# Antibody replacements against UPF0235 protein BN641_00475

The surface covered by the binder on the bacterial UPF0235 protein BN641_00475 comprised two helices, a short strand and the neighbouring loops. The binder was an antibody Fv. All structures and binding effects described here came from computation rather than measurement.

Target sequence: MSSKKQREITQNGKTGNTASPAGPVWLSTGEDGCILAVHAQPGAKRNAVAGIYNDRLKIALSAPPVDGKANAMLIRFIAETAGVPKSAVAVISGETSRTKRVRIRGLSSADAAAAFSPKNA

Starting design: VH: QVQLVESGGGVVQPGRSLRLSCAASGFTIKYYGMHWVRQAPGKGLEWVAVIYGAWGKTYSVDSVKGRFTISRDNSKNTLFLQMNSLRAEDTAVYYCAKIFRGYTKGSQKDVWGQGTTVTVSS VL: QSVLTQPPSVSAAPGQKVTISCSGSSSNIGRGGVSWYQQLPGTAPKLLIYDKKPSPSGIPDRFSGSKSGTSTTLGITGLQTGDEADYYCGTLDVITLRYVFGGGTKLTVL

Backbone model:
Amino acid sequence: MSSKKQREITQNGKTGNTASPAGPVWLSTGEDGCILAVHAQPGAKRNAVAGIYNDRLKIALSAPPVDGKANAMLIRFIAETAGVPKSAVAVISGETSRTKRVRIRGLSSADAAAAFSPKNA
Amino acid sequence: QVQLVESGGGVVQPGRSLRLSCAASGFTIKYYGMHWVRQAPGKGLEWVAVIYGAWGKTYSVDSVKGRFTISRDNSKNTLFLQMNSLRAEDTAVYYCAKIFRGYTKGSQKDVWGQGTTVTVSS
Amino acid sequence: QSVLTQPPSVSAAPGQKVTISCSGSSSNIGRGGVSWYQQLPGTAPKLLIYDKKPSPSGIPDRFSGSKSGTSTTLGITGLQTGDEADYYCGTLDVITLRYVFGGGTKLTVL
Repeated sequence: MSSKKQREITQNGKTGNTASPAGPVWLSTGEDGCILAVHAQPGAKRNAVAGIYNDRLKIALSAPPVDGKANAMLIRFIAETAGVPKSAVAVISGETSRTKRVRIRGLSSADAAAAFSPKNA
Repeated sequence: QVQLVESGGGVVQPGRSLRLSCAASGFTIKYYGMHWVRQAPGKGLEWVAVIYGAWGKTYSVDSVKGRFTISRDNSKNTLFLQMNSLRAEDTAVYYCAKIFRGYTKGSQKDVWGQGTTVTVSS
Repeated sequence: QSVLTQPPSVSAAPGQKVTISCSGSSSNIGRGGVSWYQQLPGTAPKLLIYDKKPSPSGIPDRFSGSKSGTSTTLGITGLQTGDEADYYCGTLDVITLRYVFGGGTKLTVL
């Protein structure tokens, strides 16, 4: 019986999905910050966190469903919501998909959970 | 210069209300989690409440839930704590704070006010 | 239940080294950035350390932080009489989304 199977950090230059059972399913910890699992909804009237969908943070975007414009709006919204510059935020997978992974450098998982968790309504 | 200044403290009877204010200068509060932290005489620090950034989501310690409301006026760059149904155990120095979140652009420090004193006694 | 536990007091002579421990849980110290604060008598708390990094300008290199699992430690070398203060750890809990402080440690420099 061996206990050395625990590898928490392997990908994207450092960490893969290392989500703790004690945290939101849409949130992963990385060595450089955190990663959001996002379901993007372009074509909305305004930008908003709209809840959780398929274990992803659902984000409505006031941009047409053109990949460049939707991704730019997503990056801006996430940076504003987290209180970080746009340069700290990158779409790291799913650039042409509604299903995206977004990295925020320099923000702890706890702070991201606080910033992005849906309202208690 | 970056500064937080609390006001609105005083002496009140149990069951009464007070509203604390925290004026911020040198940074824009709407981009940050803004906190109230209190310290009873001779005791340690106790976190009270937070309002987070653009989302405006709030959290508070259980002992004040339903009695205290944190809010802000972004146009005046001012944080508030509405304290209702005050009790003797709410007696403390109340600080407002921008607690550092690990983001490395610019200054890497907390900002704390000097505190305002609330005394609840009959 | 996610209470950050610190010793109530520590002491040492000038020039010596001390450590101050802070124990928590996987949802706070394990996932949150941990701060150490110094509170001199009659003043507001001051950030010394965030995680393992010394604070920017104004904090001497003799203050250091370390973190392992659900525990963190403030280290102070070359103790000076001016280091006599209360010290607090603090972090955000990823589940409750509430900030939490330790009970505080009084450092006496003999």

Numbering runs sequentially along each chain and follows no antibody scheme. Binder residues are marked VH or VL, and unmarked residues belong to the target.

## VH Y52L + VH W55E + VL R31V

On the matter of VH Y52L + VH W55E + VL R31V, predicted binding suffered relative to the start. The variant removed two aromatic side chains from CDR-H2 and a positive charge from CDR-L1. Neither design could be placed reliably on the target, so contacts offered no explanation.

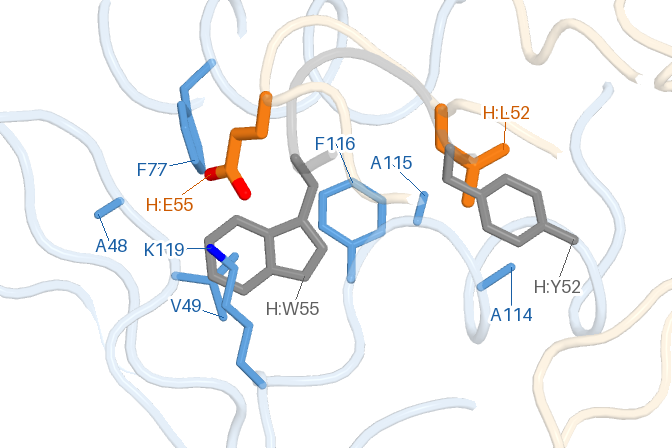
VH W55E and VH Y52L are shown with target Phe77, Ala114 and Ala115, with old side chains gray, new ones orange and target residues blue. Dashes in these pictures mark polar contacts in a single prediction; the text follows the consensus of the predictions, so the two can differ.

## VH A54L + VL L97W

Basically, VH A54L + VL L97W pushed predicted binding downward. Both replacements added hydrophobic bulk, in CDR-H2 and CDR-L3 respectively, but the binder's position remained uncertain and the starting design was kept.

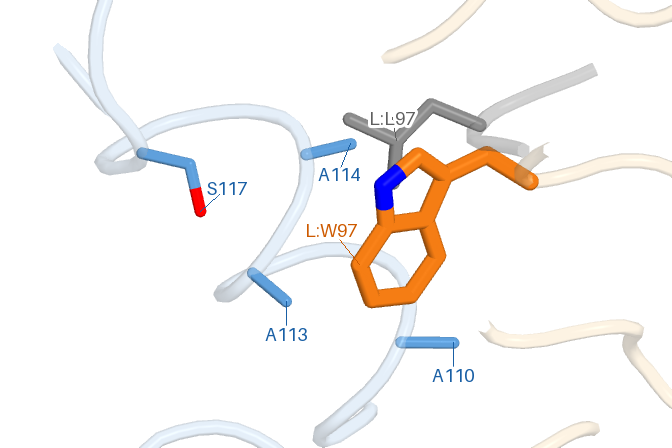
VL L97W is shown with target Ala113, Ala114 and Ser117.

## VH K105W + VL L92K + VL L97V

For modelled binding to the target, VH K105W + VL L92K + VL L97V was detrimental. CDR-H3 traded a charge for a large ring, while CDR-L3 gained a charge and lost hydrophobic surface. Without a dependable pose, the cause stayed unknown.

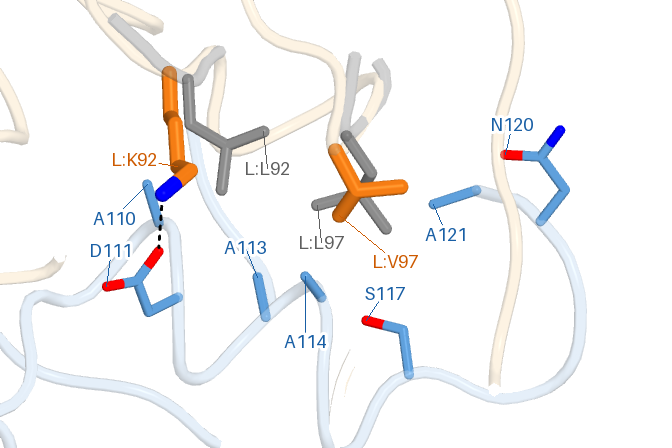
VL L97V and VL L92K are shown with target Ala110, Asp111 and Ala114.

## VH Y103R + VL R31A + VL I95T

With VH Y103R + VL R31A + VL I95T, computed binding suffered. An arginine appeared in CDR-H3, another left CDR-L1, and CDR-L3 became more polar. No trustworthy contacts were available to separate these effects.

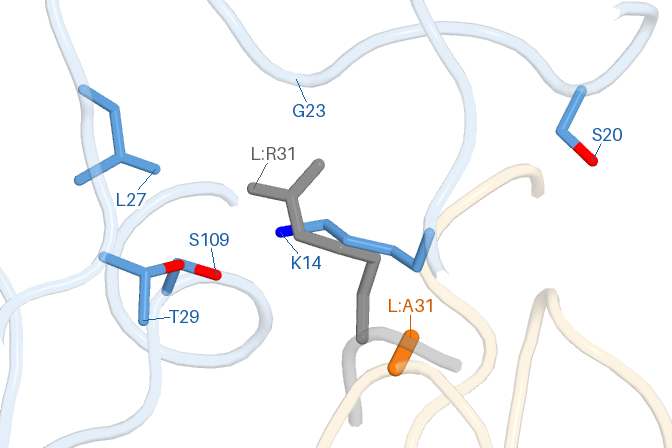
VL R31A is shown with target Leu27, Thr29 and Ser109.

## VH W55E + VH K57V

VH W55E + VH K57V pushed expected binding downward. The pair made CDR-H2 more negative and removed its tryptophan, again without a settled pose. The start remained the best design so far.

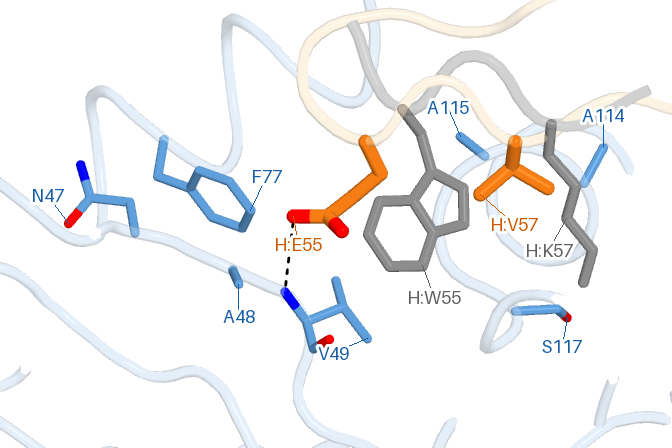
VH W55E and VH K57V are shown with target Phe77, Ala114 and Ser117.

## VH Y31H + VH A54V

For predicted binding, VH Y31H + VH A54V was beneficial, and both replacements were carried forward. The binder now took a credible pose, with VH His31 in CDR-H1 grazing Gly83 and VH Val54 in CDR-H2 just reaching the helical Glu80. Such light contacts hardly explained the gain. The pair may have helped the loops sit better, but neither replacement was tested alone.

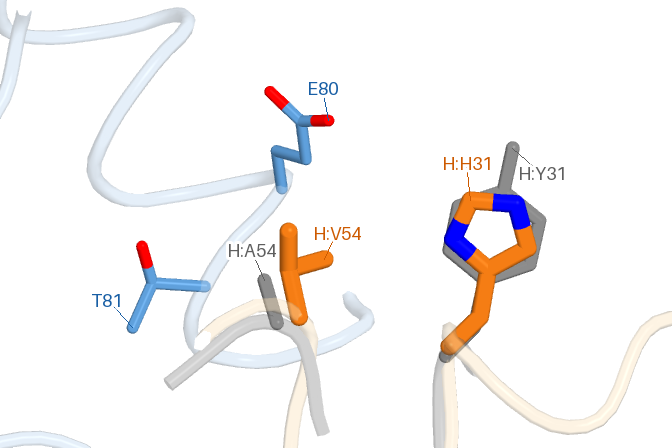
VH Y31H and VH A54V are shown with target Glu80 and Thr81.

## VH V54T + VH K57V

On the matter of VH V54T + VH K57V, predicted binding suffered badly against the new best design so far, and the pose became uncertain. VH Val54 had only brushed Glu80, whereas VH Lys57 had hydrogen-bonded to the backbone of Ser117. A valine side chain cannot donate that bond, which suggested one cause, although the polar threonine may also have mattered.

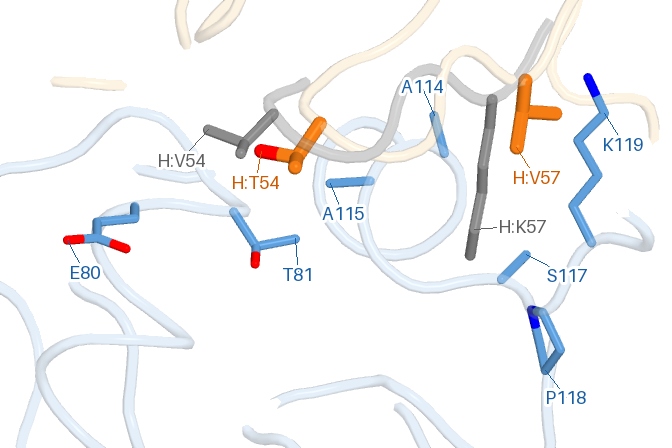
VH K57V and VH V54T are shown with target Glu80, Thr81 and Ser117.

## VH W55E + VL R31A + VL I95T

Basically, VH W55E + VL R31A + VL I95T pushed modelled binding far downward and left no reliable pose. VH Trp55 had rested against Phe77 and Thr81, hydrogen-bonding to the latter. VL Arg31 had bonded to Thr29 and the Ala22 backbone while lying against Ser109, and VL Ile95 had covered Ala22. Smaller side chains probably weakened both patches at once.

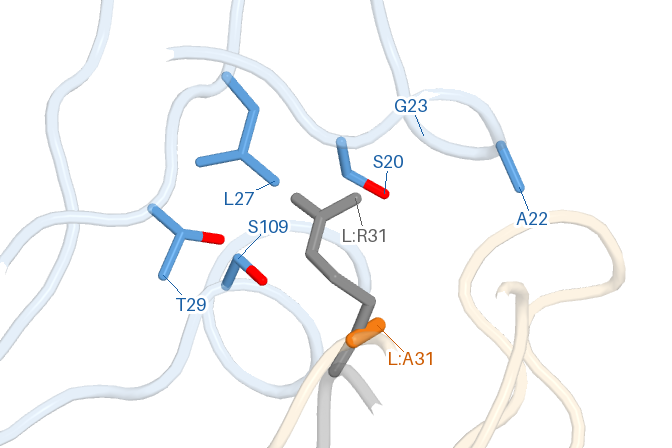
VL R31A is shown with target Ala22, Thr29 and Ser109.

## VH V54N + VL G33L + VL L92M

For computed binding, VH V54N + VL G33L + VL L92M was roughly neutral, and the variant was not kept. VH Asn54 skimmed Glu80 as valine had. VL Leu33 settled against Ser108, which glycine had scarcely reached, while VL Met92 kept leucine's contact with Ala110 but lost Asp111. Gain and loss may have cancelled.

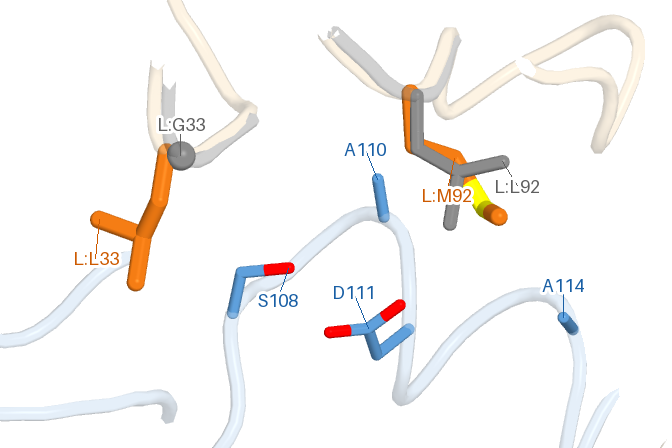
VL L92M and VL G33L are shown with target Ser108, Ala110 and Asp111, with the old binder laid onto the new pose.

## VH Y52K + VH Y103W

With VH Y52K + VH Y103W, predicted binding suffered greatly, and the binder's placement became doubtful. VH Tyr52 had lain over Ala114 and Ala115, and VH Tyr103 over Val84, Pro85 and Gly106. These nonpolar patches plausibly suited tyrosine rings. Lysine may have brought an unpartnered charge, or tryptophan may have been too large.

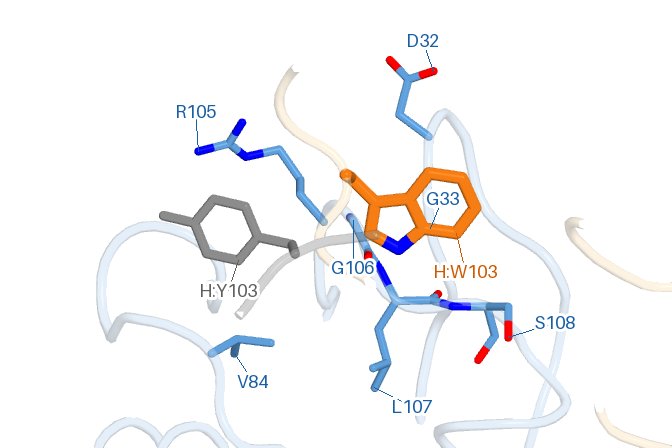
VH Y103W is shown with target Val84, Arg105 and Gly106, with the variant laid onto the earlier design's pose.

## VH R101Q

VH R101Q pushed expected binding sharply downward, with no dependable pose remaining. In CDR-H3, VH Arg101 had hydrogen-bonded to the backbones of Ala82 and Gly83, at the end of a helix, and leaned against Asp111. Glutamine is shorter and neutral, so it probably lacked the reach and charge that suited those backbone carbonyls and the nearby acid.

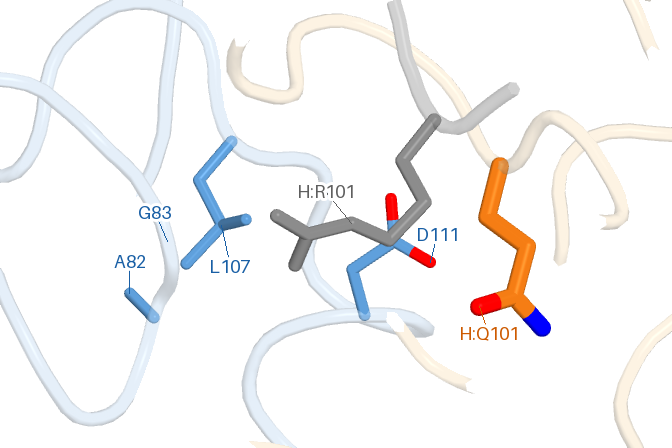
VH R101Q is shown with target Ala82, Gly83 and Asp111.

## VH Y59R + VH Y103G

For modelled binding, VH Y59R + VH Y103G was highly detrimental, and the pose was no longer well defined. VH Tyr59 had made only glancing contact with Ala114 and Ser117. Stripping the VH Tyr103 ring from Val84, Pro85 and Gly106 therefore seemed the likelier cause, though the new arginine could have contributed.

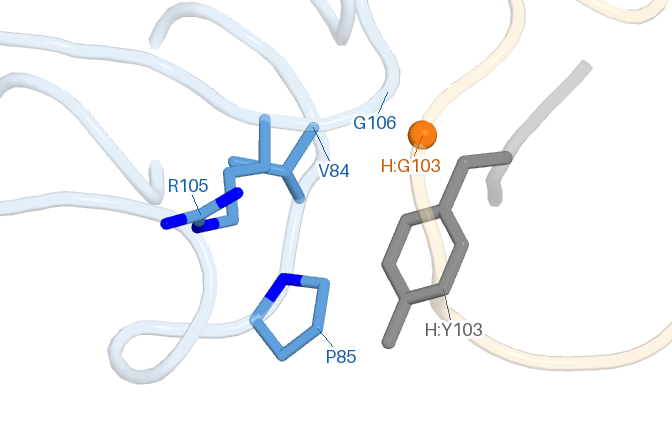
VH Y103G is shown with target Val84, Pro85 and Gly106.

## VL S26F + VL G33Y + VL L97Y

On the matter of VL S26F + VL G33Y + VL L97Y, predicted binding improved, and all three replacements were carried forward. In CDR-L1, VL Phe26 reached Ala22 where serine had made no lasting contact. VL Tyr33 spread across Gly106, Leu107 and Ser108, where glycine had only grazed Ser108.

In CDR-L3, VL Tyr97 kept leucine's contacts with Ala113 and Ala114, extended to Ser117 and Lys119, and hydrogen-bonded to Ser117. The unchanged VH Tyr59 also settled onto Ala114. The rings appeared to fill unused space, but their individual shares were unresolved.

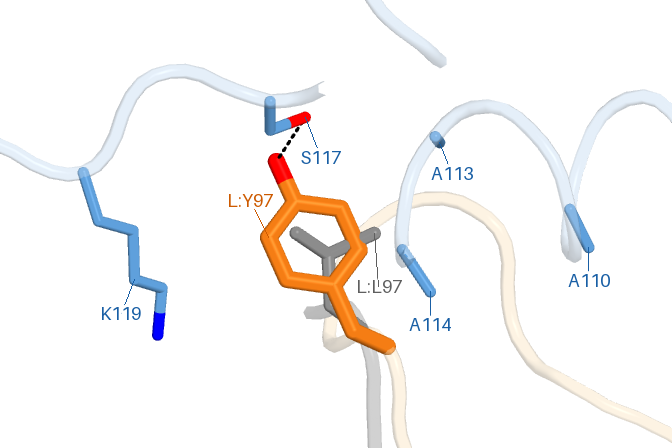
VL L97Y is shown with target Ala113, Ala114, Ser117 and Lys119.

## VH Y52S + VH K57Y + VL Y97Q

Basically, VH Y52S + VH K57Y + VL Y97Q pushed computed binding far below the best design so far and unsettled the pose. VH Tyr52 had covered Ala114, VH Lys57 had bonded to the Ala114 and Ser117 backbones, and VL Tyr97 had lain along the same stretch. The variant probably removed too much packing and hydrogen bonding around one helix end.

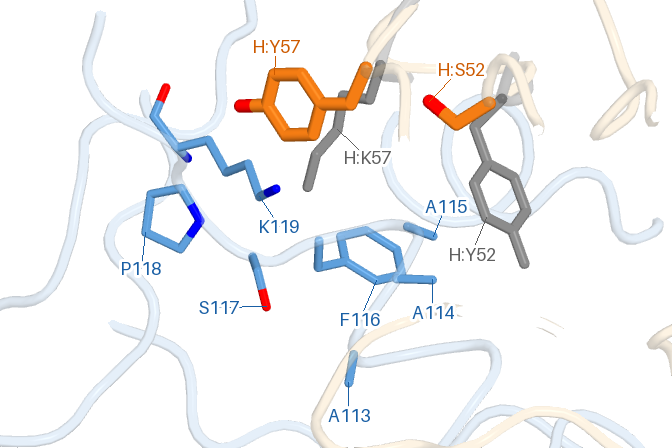
VH K57Y and VH Y52S are shown with target Ala114, Ala115 and Ser117, with the variant laid onto the earlier design's pose.

## VH Y103K + VL F26S

For predicted binding, VH Y103K + VL F26S was severely detrimental, leaving no convincing pose. VH Tyr103 had rested on Pro85, Arg105 and Gly106, and VL Phe26 on Ala22. Both rings were lost, and the target's Arg105 may also have repelled the lysine. Every variant that replaced VH Tyr103 fared worse, though always alongside other replacements.

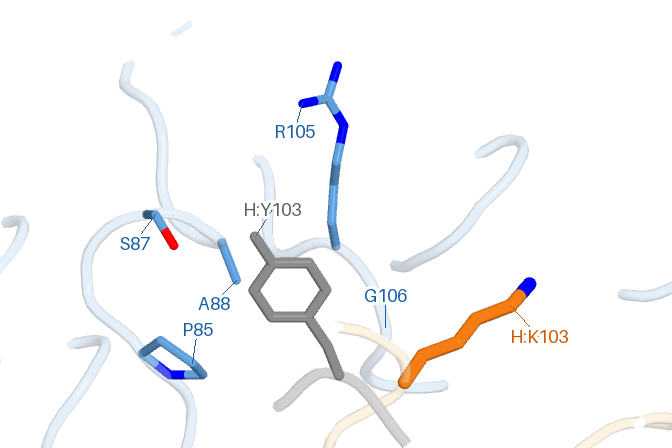
VH Y103K is shown with target Pro85, Arg105 and Gly106.

## VL L92R

On the matter of VL L92R, modelled binding improved, and the replacement was kept. VL Leu92 had sat against Ala110 and Asp111 without complementing the acid's charge. Arginine retained Ala110, reached Ala114 and formed a salt bridge with Asp111. Elsewhere, VL Arg31 gained a hydrogen bond to the Leu27 backbone, and VH Tyr52 lost its contact with Ala114.

The salt bridge was the likely benefit. Lysine, also positive, had appeared here in a poorer variant, but with two other replacements and before any stable pose existed.

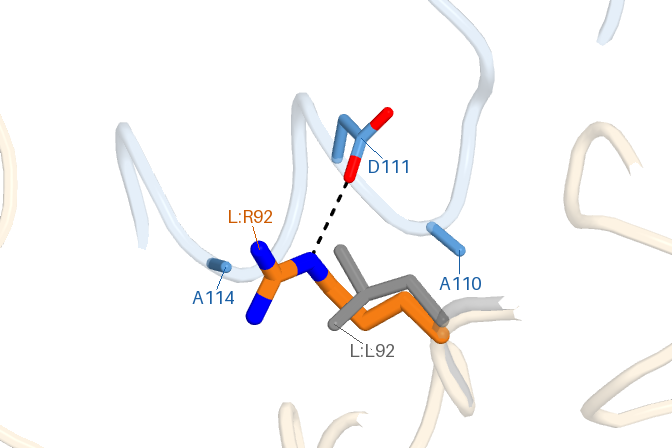
VL L92R is shown with target Ala110, Asp111 and Ala114.

## VH R101Q in the design carrying VL L92R

VH R101Q pushed predicted binding steeply downward in this background too, and the pose became unreliable. VH Arg101 had bonded to the Ala82 backbone and lain against Asp111. The second arginine at Asp111 apparently could not substitute for this link between the two helices.

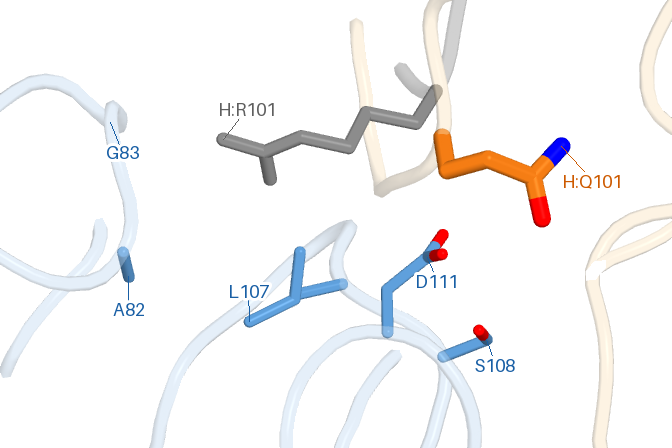
VH R101Q is shown with target Ala82, Gly83 and Asp111, with the variant laid onto the earlier design's pose.

## VH Y31H + VH A54V + VL S26F + VL G33Y + VL L92R + VL L97Y

The best design overall carried these six replacements. Its predicted binding was far better than that of the start, and its interface was modelled with moderate confidence.

Final design: VH: QVQLVESGGGVVQPGRSLRLSCAASGFTIKHYGMHWVRQAPGKGLEWVAVIYGVWGKTYSVDSVKGRFTISRDNSKNTLFLQMNSLRAEDTAVYYCAKIFRGYTKGSQKDVWGQGTTVTVSS VL: QSVLTQPPSVSAAPGQKVTISCSGSFSNIGRGYVSWYQQLPGTAPKLLIYDKKPSPSGIPDRFSGSKSGTSTTLGITGLQTGDEADYYCGTRDVITYRYVFGGGTKLTVL

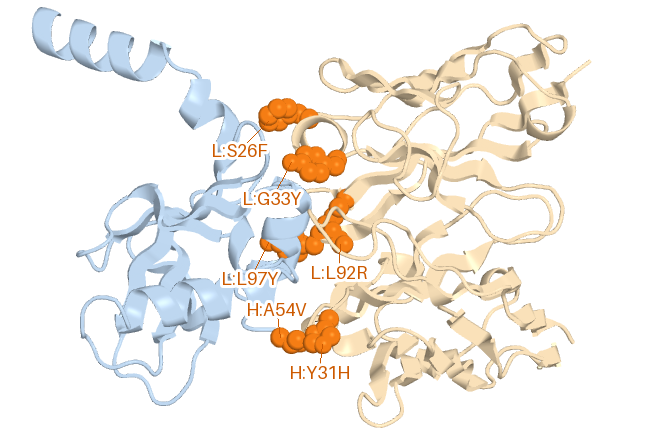
The whole final complex is shown with the target pale blue, the binder pale orange and side chains that differ from the start as orange spheres.

## What the target wanted from a binder

The predictions favored long, positive side chains around Asp111. VH Arg101 and VL Arg92 had the firmest support, since both positions were tested alone. Hydrogen-bond donors also featured at the loops, with VH Lys57 bonding to the Ser117 backbone and VL Arg31 engaging Ala22, Ser109 and the strand residues Leu27 and Thr29.

Elsewhere the predictions favored aromatic rings, on evidence from combined replacements. VH Trp55 covered Phe77 and Thr81, VH Tyr103 met Val84, and VL Tyr33 lay over Leu107 and Ser108. VH Tyr52, VH Tyr59 and VL Tyr97 lined the alanine-rich helix. Aliphatic packing came from VH Val54 at Glu80, VH Lys105 at Pro85, and VL Val94 and VL Ile95 at Ala22. VH His31 and VL Phe26 made no steady contact in the final model, so their roles remained uncertain.

The predictions argued against trading VH Arg101 for a shorter, neutral residue. Less directly, they argued against replacing VH Lys57 or VL Arg31, and against small or charged residues in place of VH Tyr52, VH Trp55 and VH Tyr103.